The target was a bacterial YdhG-like domain-containing protein.

Target sequence: MQYDVKTPDEYLQKIEDDWRRTSLLQLRALILAAAPDVVESIHYKMLGYALDGDFVFHLNAQRNYVSLYAGDAARIDPEGALLKGLSVGKGCVRFSKSKSVTDSRIVEFIERAVVLKRQGIDFSC

Starting minibinder: VPPSEAERRVMRRTAGFPEARRVARRVFGKIKSARHRALVGQVILDILNETDDDAEIVRRIRAQFQ

Predicted starting complex, target first:
């Protein structure tokens, strides 16, 4: 869902207190751990994560899932091993109520995306 | 700015939703960054994956991007 917020703290305060909050906070923690220098902001009413002024991730809680937008998953995970069993769109990875962030390999996907971004590799789509 | 793959898919997927298509075009038309147009396209595709109600699609696009 979209929230009319101006800061990440406001977003985190307004997100529904259910499984979506749990999953979003888990993904957020993985992003912050993978890139401690990342700048968190609000962009298009979503959480945005930028390195050197350039977004690498967006996070948003939807009605039915929490979406991680990172760009072309095939460029980040070419063998598809890290996203196996997850719902993957053209530029997003979706976590439903039944999918555990901590039991998935999304942490490796996030770390790889950060590595590629720092190398200047474009995986936008 | 040429349309991204995601933007082209939004236009194809909204062919049967005239109001959603018009609103999406207006949103894309305001975006000068190719990277941002691609992101916006991905978000709209996620909306389209959750509902096929034209009014709901329009409402969610407007709320997200306007």
């Amino acid at each position: 869902m979209q929230y009319d917020v101006k800061t990440p703290d406001e977003y985190l305060q307004k997100i529904e207190d259910d499984w979506r909050r749990t999953s979003l906070l888990q993904l957020r923690a993985l992003i912050l751990a993978a890139a401690p220098d990342v700048v968190e902001s609000i962009h298009y009413k979503m959480l945005g994560y930028a390195l050197d002024g350039d977004f690498v991730f967006h996070l948003n809680a939807q009605r039915n899932y929490v979406s991680l937008y990172a760009g072309d998953a095939a460029r980040i995970d070419p063998e598809g091993a890290l996203l196996k069993g997850l719902s993957v769109g053209k530029g997003c990875v979706r976590f439903s109520k039944s999918k555990s962030v901590t039991d998935s390999r999304i942490v490796e996907f996030i770390e790889r995306a950060v590595v590629l971004k720092r190398q200047g590799i474009d995986f936008s789509c | 700015v040429p349309p991204s793959e995601a933007e082209r898919r939004v236009m194809r997927r909204t062919a049967g939703f005239p109001e959603a298509r018009r609103v999406a075009r207006r949103v894309f038309g305001k975006i000068k960054s190719a990277r941002h147009r691609a992101l916006v396209g991905q978000v709209i595709l996620d909306i389209l994956n959750e509902t096929d109600d034209d009014a709901e699609i329009v409402r969610r696009i407007r709320a997200q991007f306007q």

No affinity measurements support what follows; structures and outcomes alike are computed predictions.

Carrying V43E, the binder of trial 1 was predicted to bind far worse than the starting design, which served as the first baseline. Binder Val43, on helix 3, had rested against the target's Met46 and Tyr69. With glutamate there, the binder could not be placed reliably. Burying a charge against these largely nonpolar side chains was probably too costly.

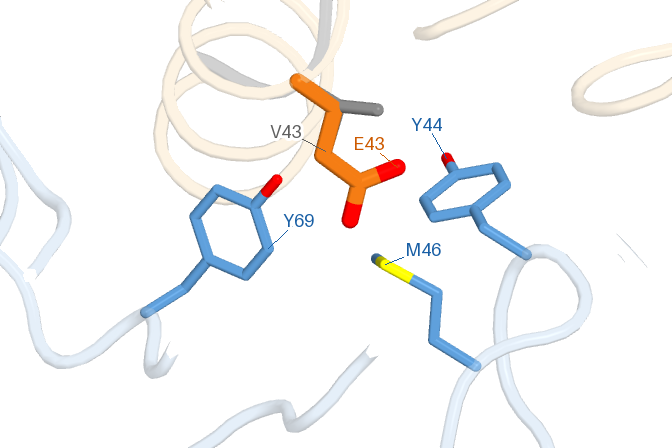
V43E laid onto the earlier pose, with the old side chain gray, the new one orange, and target Tyr44, Met46 and Tyr69 blue. The close-ups each come from a single predicted structure, whose polar contacts are dashed; the text follows the consensus of the predictions, so the two can differ.

Owing to D46L, the complex in trial 2 was predicted to weaken greatly. Binder Asp46, on helix 3, had formed a salt bridge with target Arg94, hydrogen bonds to target Ser67 and Tyr69, and a backbone hydrogen bond with target Tyr65. No dependable binding mode emerged with leucine. It is similar in size but lacks the carboxylate, suggesting that this site needed the polar chemistry.

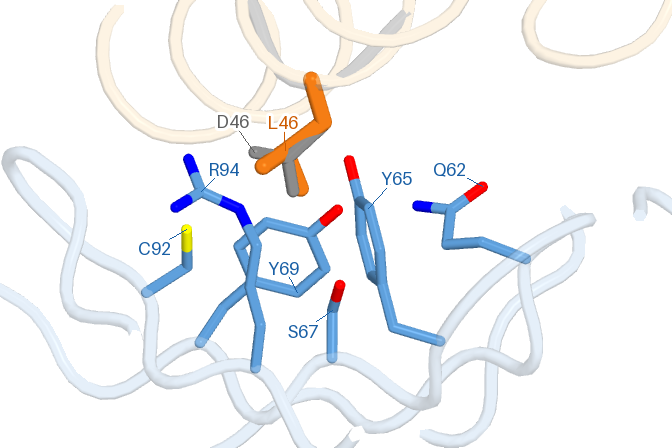
D46L laid onto the earlier pose, beside target Tyr65, Ser67, Tyr69 and Arg94.

In trial 3, predicted binding strength for the R60D variant seemed level with the baseline. On binder helix 4, Arg60 had hydrogen-bonded to target Gln62 while lying near the like charge of target Arg63. Aspartate instead formed a salt bridge with Arg63. The gain and the loss may have cancelled, and the mutation was not kept.

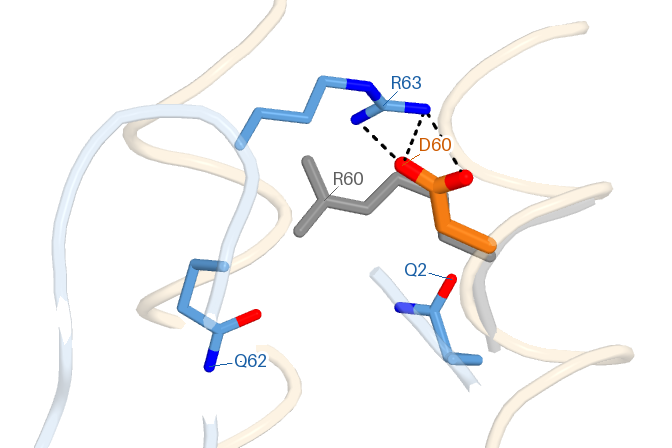
R60D beside target Gln2, Gln62 and Arg63.

Carrying R35D/V40N/E56L/Q64W, the binder of trial 4 was expected to bind far worse than the baseline. On binder helix 3, Arg35 had paired with target Asp54 and Asp122, and Val40 had touched target Tyr44. On helix 4, Glu56 had only grazed target Arg63, while Gln64 had met target Gln2 and hydrogen-bonded to the Tyr44 backbone. The variant had no convincing docked position. Disruption around Tyr44 was a plausible cause, but no single mutation could be blamed.

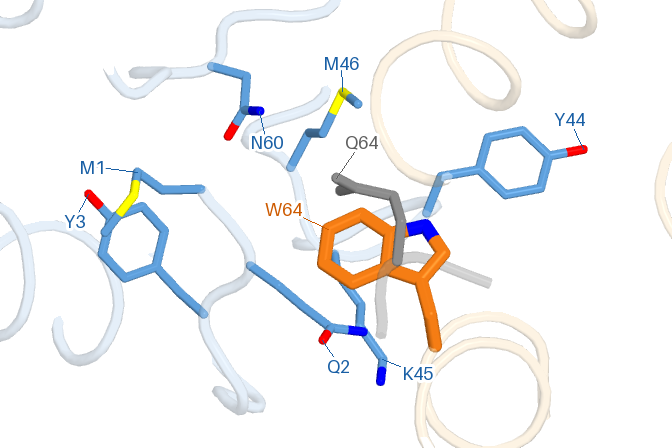
Q64W among target Gln2, Tyr44, Lys45 and Met46.

Owing to H36D, the modelled complex in trial 5 strengthened. Binder His36, early in helix 3, had lain against target His43 and Tyr44. Aspartate left His43 but kept the Tyr44 contact and added a hydrogen bond to it, while binder Gln64 gained one to target Gln2. A carboxylate is a good hydrogen-bond acceptor, which may explain the gain. This variant became the baseline.

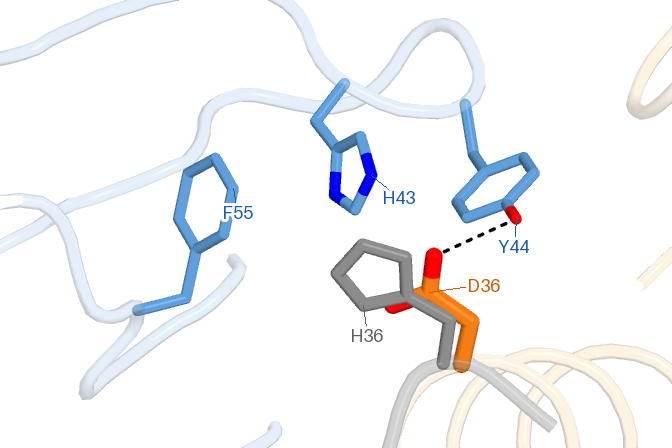
H36D beside target His43, Tyr44 and Phe55.

In trial 6, computed binding strength for the D36E/Q42F/E50W/Q64S variant seemed far lower than for the baseline. Three of the replaced binder residues had made hydrogen bonds: Asp36 to target Tyr44, Glu50 to the backbone of target Arg63 and Asn64, and Gln64 to target Gln2 and the Tyr44 backbone. Binder Gln42 had sat against target Tyr69 and Gly91. The variant's placement was uncertain, so lost bonds and crowding by the new rings both remained possible causes.

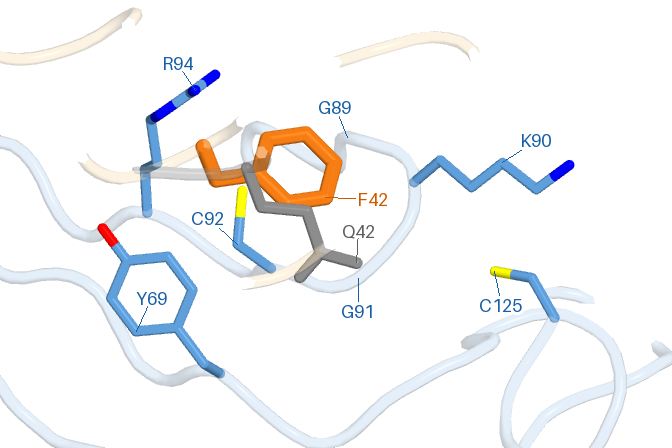
Q42F among target Tyr69, Lys90, Gly91 and Cys125.

Carrying N49Y, the binder of trial 7 was predicted to bind better than the baseline. Binder Asn49, late in helix 3, had scarcely reached target Tyr65 and Arg94, whereas tyrosine lay against both. Its broad ring probably filled space that asparagine had left open. Elsewhere, binder Ala6 gained a backbone hydrogen bond with target Cys125, and binder Asp46 a hydrogen bond to target Gln62. N49Y joined H36D in the baseline.

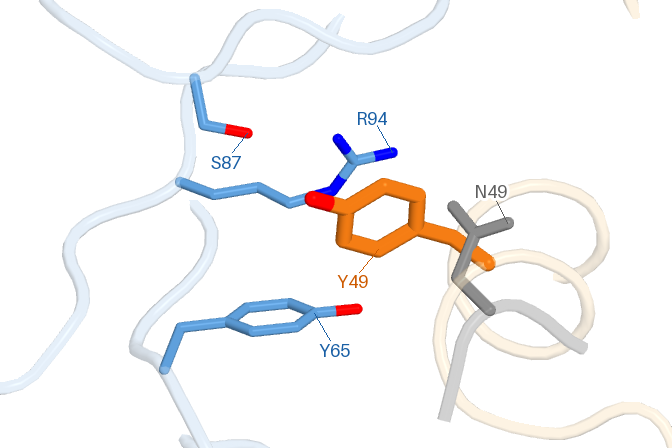
N49Y beside target Tyr65, Ser87 and Arg94.

Owing to L39F/Q42M/V43M/L45F, the complex in trial 8 was predicted to weaken. All four sat on binder helix 3. Phe39 lost leucine's contacts with target Tyr44 and Met46 and picked up Phe55 and Ala70. Binder Met42 newly reached target Gly71, binder Met43 added target Tyr44 and His58, and binder Phe45 stayed on target Lys90. However, binder Asp36 and Asp46 both lost hydrogen bonds, suggesting that the combined bulk disturbed the helix's polar contacts.

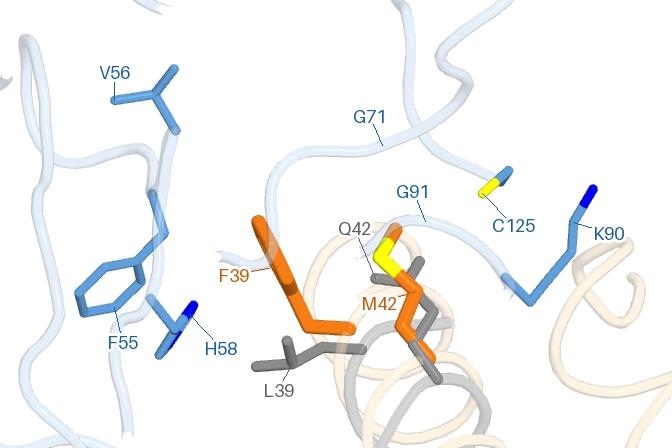
Q42M and L39F among target Phe55, His58, Gly71, Lys90 and Gly91.

In trial 9, predicted binding strength for the S33D variant seemed to match the baseline. Binder position 33 lay in a loop, where neither serine nor aspartate made lasting contact with the target. The new charge apparently had no partner, and it was not retained.

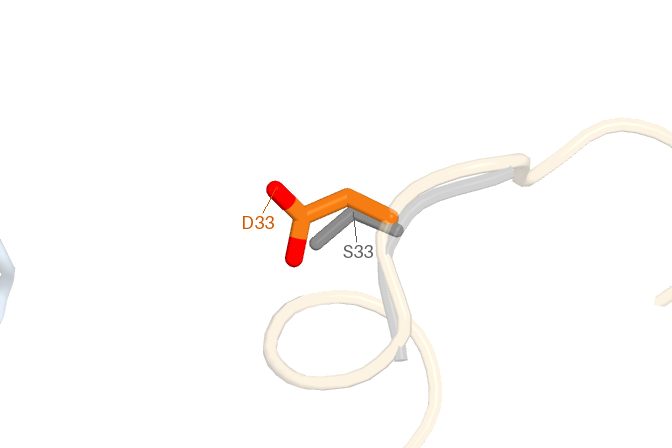
S33D, with no target residue near enough to be drawn.

Carrying R9E, the binder of trial 10 was expected to bind much like the baseline. Arg9, on binder helix 1, had been close to the positive charge of target Lys90. Glutamate removed that apparent repulsion but found no stable partner, and binder Asp46 lost its hydrogen bond to target Gln62. Arginine was kept.

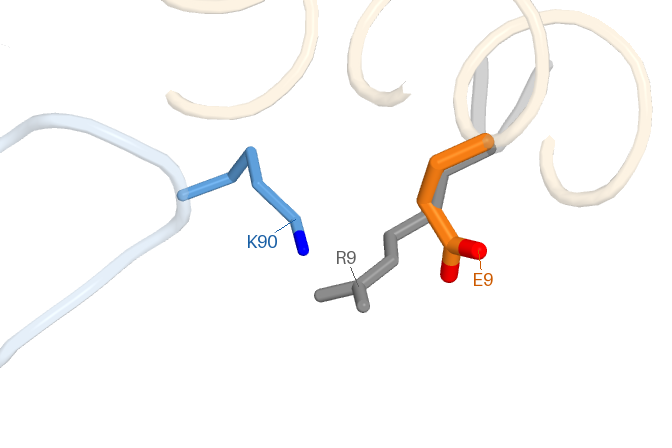
R9E beside target Lys90.

Owing to R35D/Q42A/R60L/Q66R, the modelled complex in trial 11 strengthened. On binder helix 3, Ala42 kept glutamine's contacts with target Tyr69 and Gly91 but gave up Lys90 and Cys125, against which binder Arg9 and Ala6, respectively, now settled. The smaller side chain may have allowed a closer fit. At the binder's end, Arg66 made a backbone hydrogen bond with target Lys45, which glutamine had only brushed. Binder position 60 stayed peripheral, and binder Asp35 replaced a salt bridge to target Asp54 with a seemingly unfavorable pairing of like charges. No mutation could be credited alone, and all four entered the baseline.

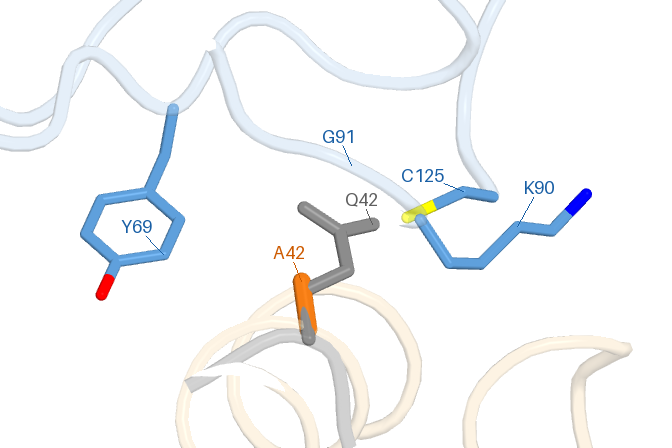
Q42A beside target Tyr69, Lys90, Gly91 and Cys125.

In trial 12, computed binding strength for the A38L variant seemed far below the baseline. Ala38, on binder helix 3, had nestled against Cys125, the target's terminal residue. Leucine touched both Cys125 and target Ser124, but binder Ala6 lost its packing against Cys125. The larger side chain probably crowded the target's tail out of its seat between the two alanines.

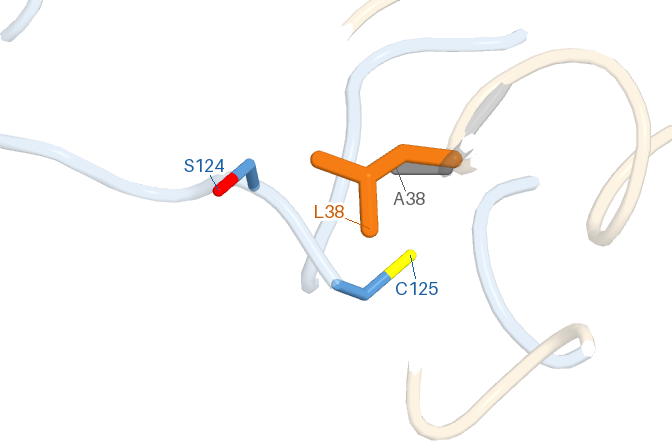
A38L beside target Ser124 and Cys125.

Carrying E50D, the binder of trial 13 was predicted to bind like the baseline. Glu50, at the end of binder helix 3, by now only skimmed target Arg63, Asn64 and Tyr65. Aspartate made a salt bridge with the first, hydrogen-bonded to the second and leaned on the third. These added contacts did not explain the unchanged outcome, and the mutation was set aside.

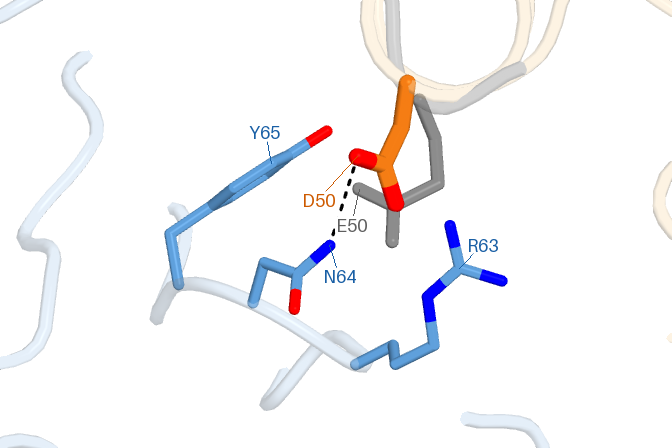
E50D beside target Arg63, Asn64 and Tyr65.

With E50F, the complex in trial 14 was predicted to hold together as before. Phenylalanine turned the binder's glancing contacts at this position into packing against target Arg63 and Asn64. Since a small acid and an aromatic ring fared alike, position 50 probably contributed little. Glutamate stayed.

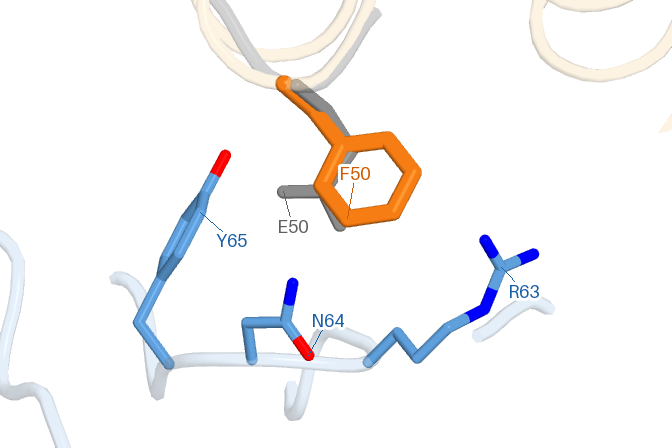
E50F beside target Arg63, Asn64 and Tyr65.

In trial 15, predicted binding strength for the S4R variant seemed on a par with the baseline. Ser4, in the binder's opening loop, had hardly met target Cys125. Arginine lay against it and hydrogen-bonded to target Ser124. The cost of ordering a long, flexible side chain may have offset these contacts, and the baseline was unchanged.

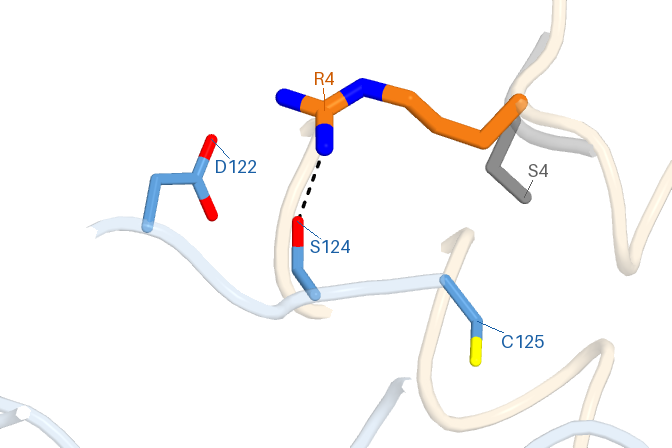
S4R beside target Asp122, Ser124 and Cys125.

Carrying D35S, the binder of trial 16 was expected to bind about as well as the baseline. Serine, on binder helix 3, removed the like charge near target Asp54 and made no persistent contact of its own. This suggested that the repulsion was mild, and that the gain in trial 11 did not depend on aspartate here. Binder Asp35 remained.

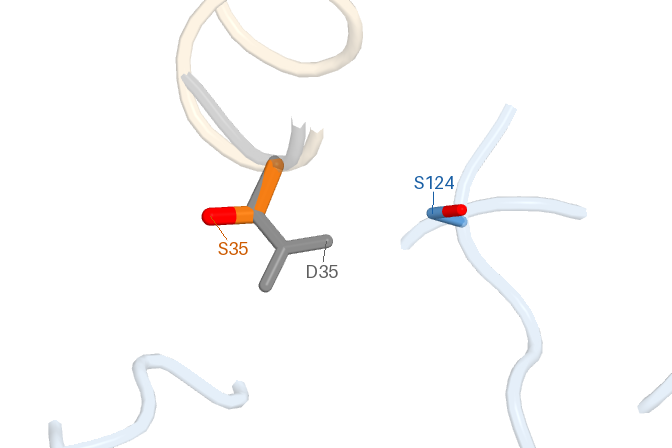
D35S beside target Ser124.

Owing to L39G/E50G/L60K/A63S, the complex in trial 17 was predicted to weaken severely. Binder Leu39 had sat among target Tyr44, Met46, His58 and Tyr69, while binder Ala63 had touched target Gln2 and made a backbone hydrogen bond with target Lys45. Binder Glu50 and Leu60 had been marginal. No trustworthy arrangement of the complex was found. Losing the leucine was a likely cause, though it was not tested alone, and two glycines could also have destabilized helix 3.

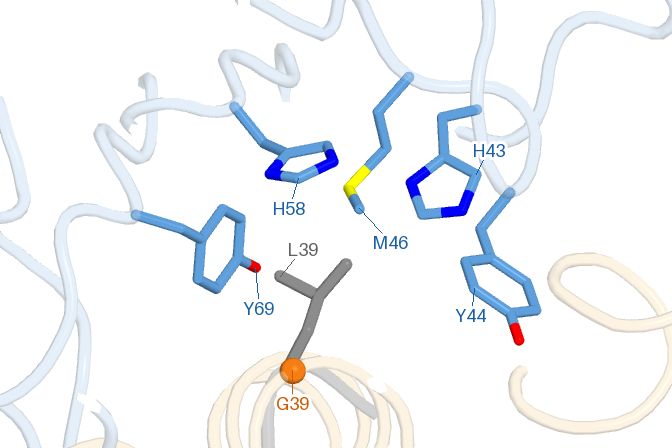
L39G laid onto the earlier pose, among target Tyr44, Met46, His58 and Tyr69.

The best design overall came from trial 11. It carried R35D/H36D/Q42A/N49Y/R60L/Q66R and was predicted to bind far better than the start, with a confidently modelled interface.

Final sequence: VPPSEAERRVMRRTAGFPEARRVARRVFGKIKSADDRALVGAVILDILYETDDDAEIVRLIRAQFR

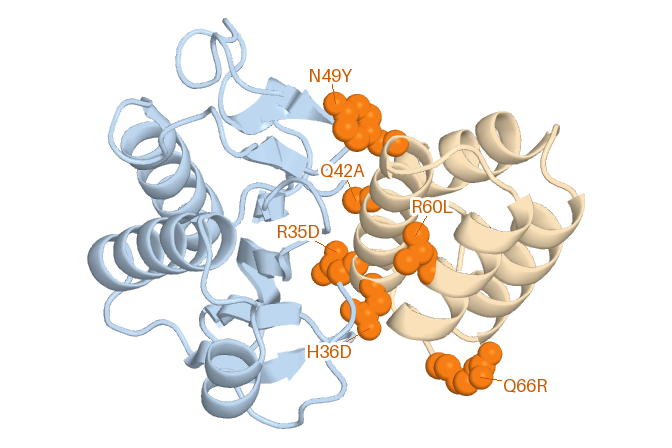
The whole final complex, with the target pale blue, the binder pale orange and the side chains that differ from the start as orange spheres.

The predictions favored an interface carried by binder helix 3. At its center, the medium-sized hydrophobic residues Leu39 and Val43 together covered target Tyr44, Met46, His58 and Tyr69. Short acids flanked them: binder Asp36 hydrogen-bonded to target Tyr44, and binder Asp46 engaged target Arg94 and the polar groups around it. An aromatic side chain at binder position 49 suited target Tyr65 and Arg94. A small residue was favored at position 38, beside target Cys125, and possibly at 42, although alanine there was tested only in combination. Binder residues 63 to 66 added support along target Gln2, Tyr44 and Lys45, partly through backbone hydrogen bonds.

The single mutations tried at binder positions 4, 9, 33, 35, 50 and 60 made little predicted difference, even when they added contacts or relieved like charges. What the predictions disfavored was a negative charge at 43, a hydrophobic replacement for Asp46 and extra bulk at 38. On the less direct evidence of combined mutations, they also argued against stripping the side chain from Leu39 or enlarging several central residues of helix 3 at once.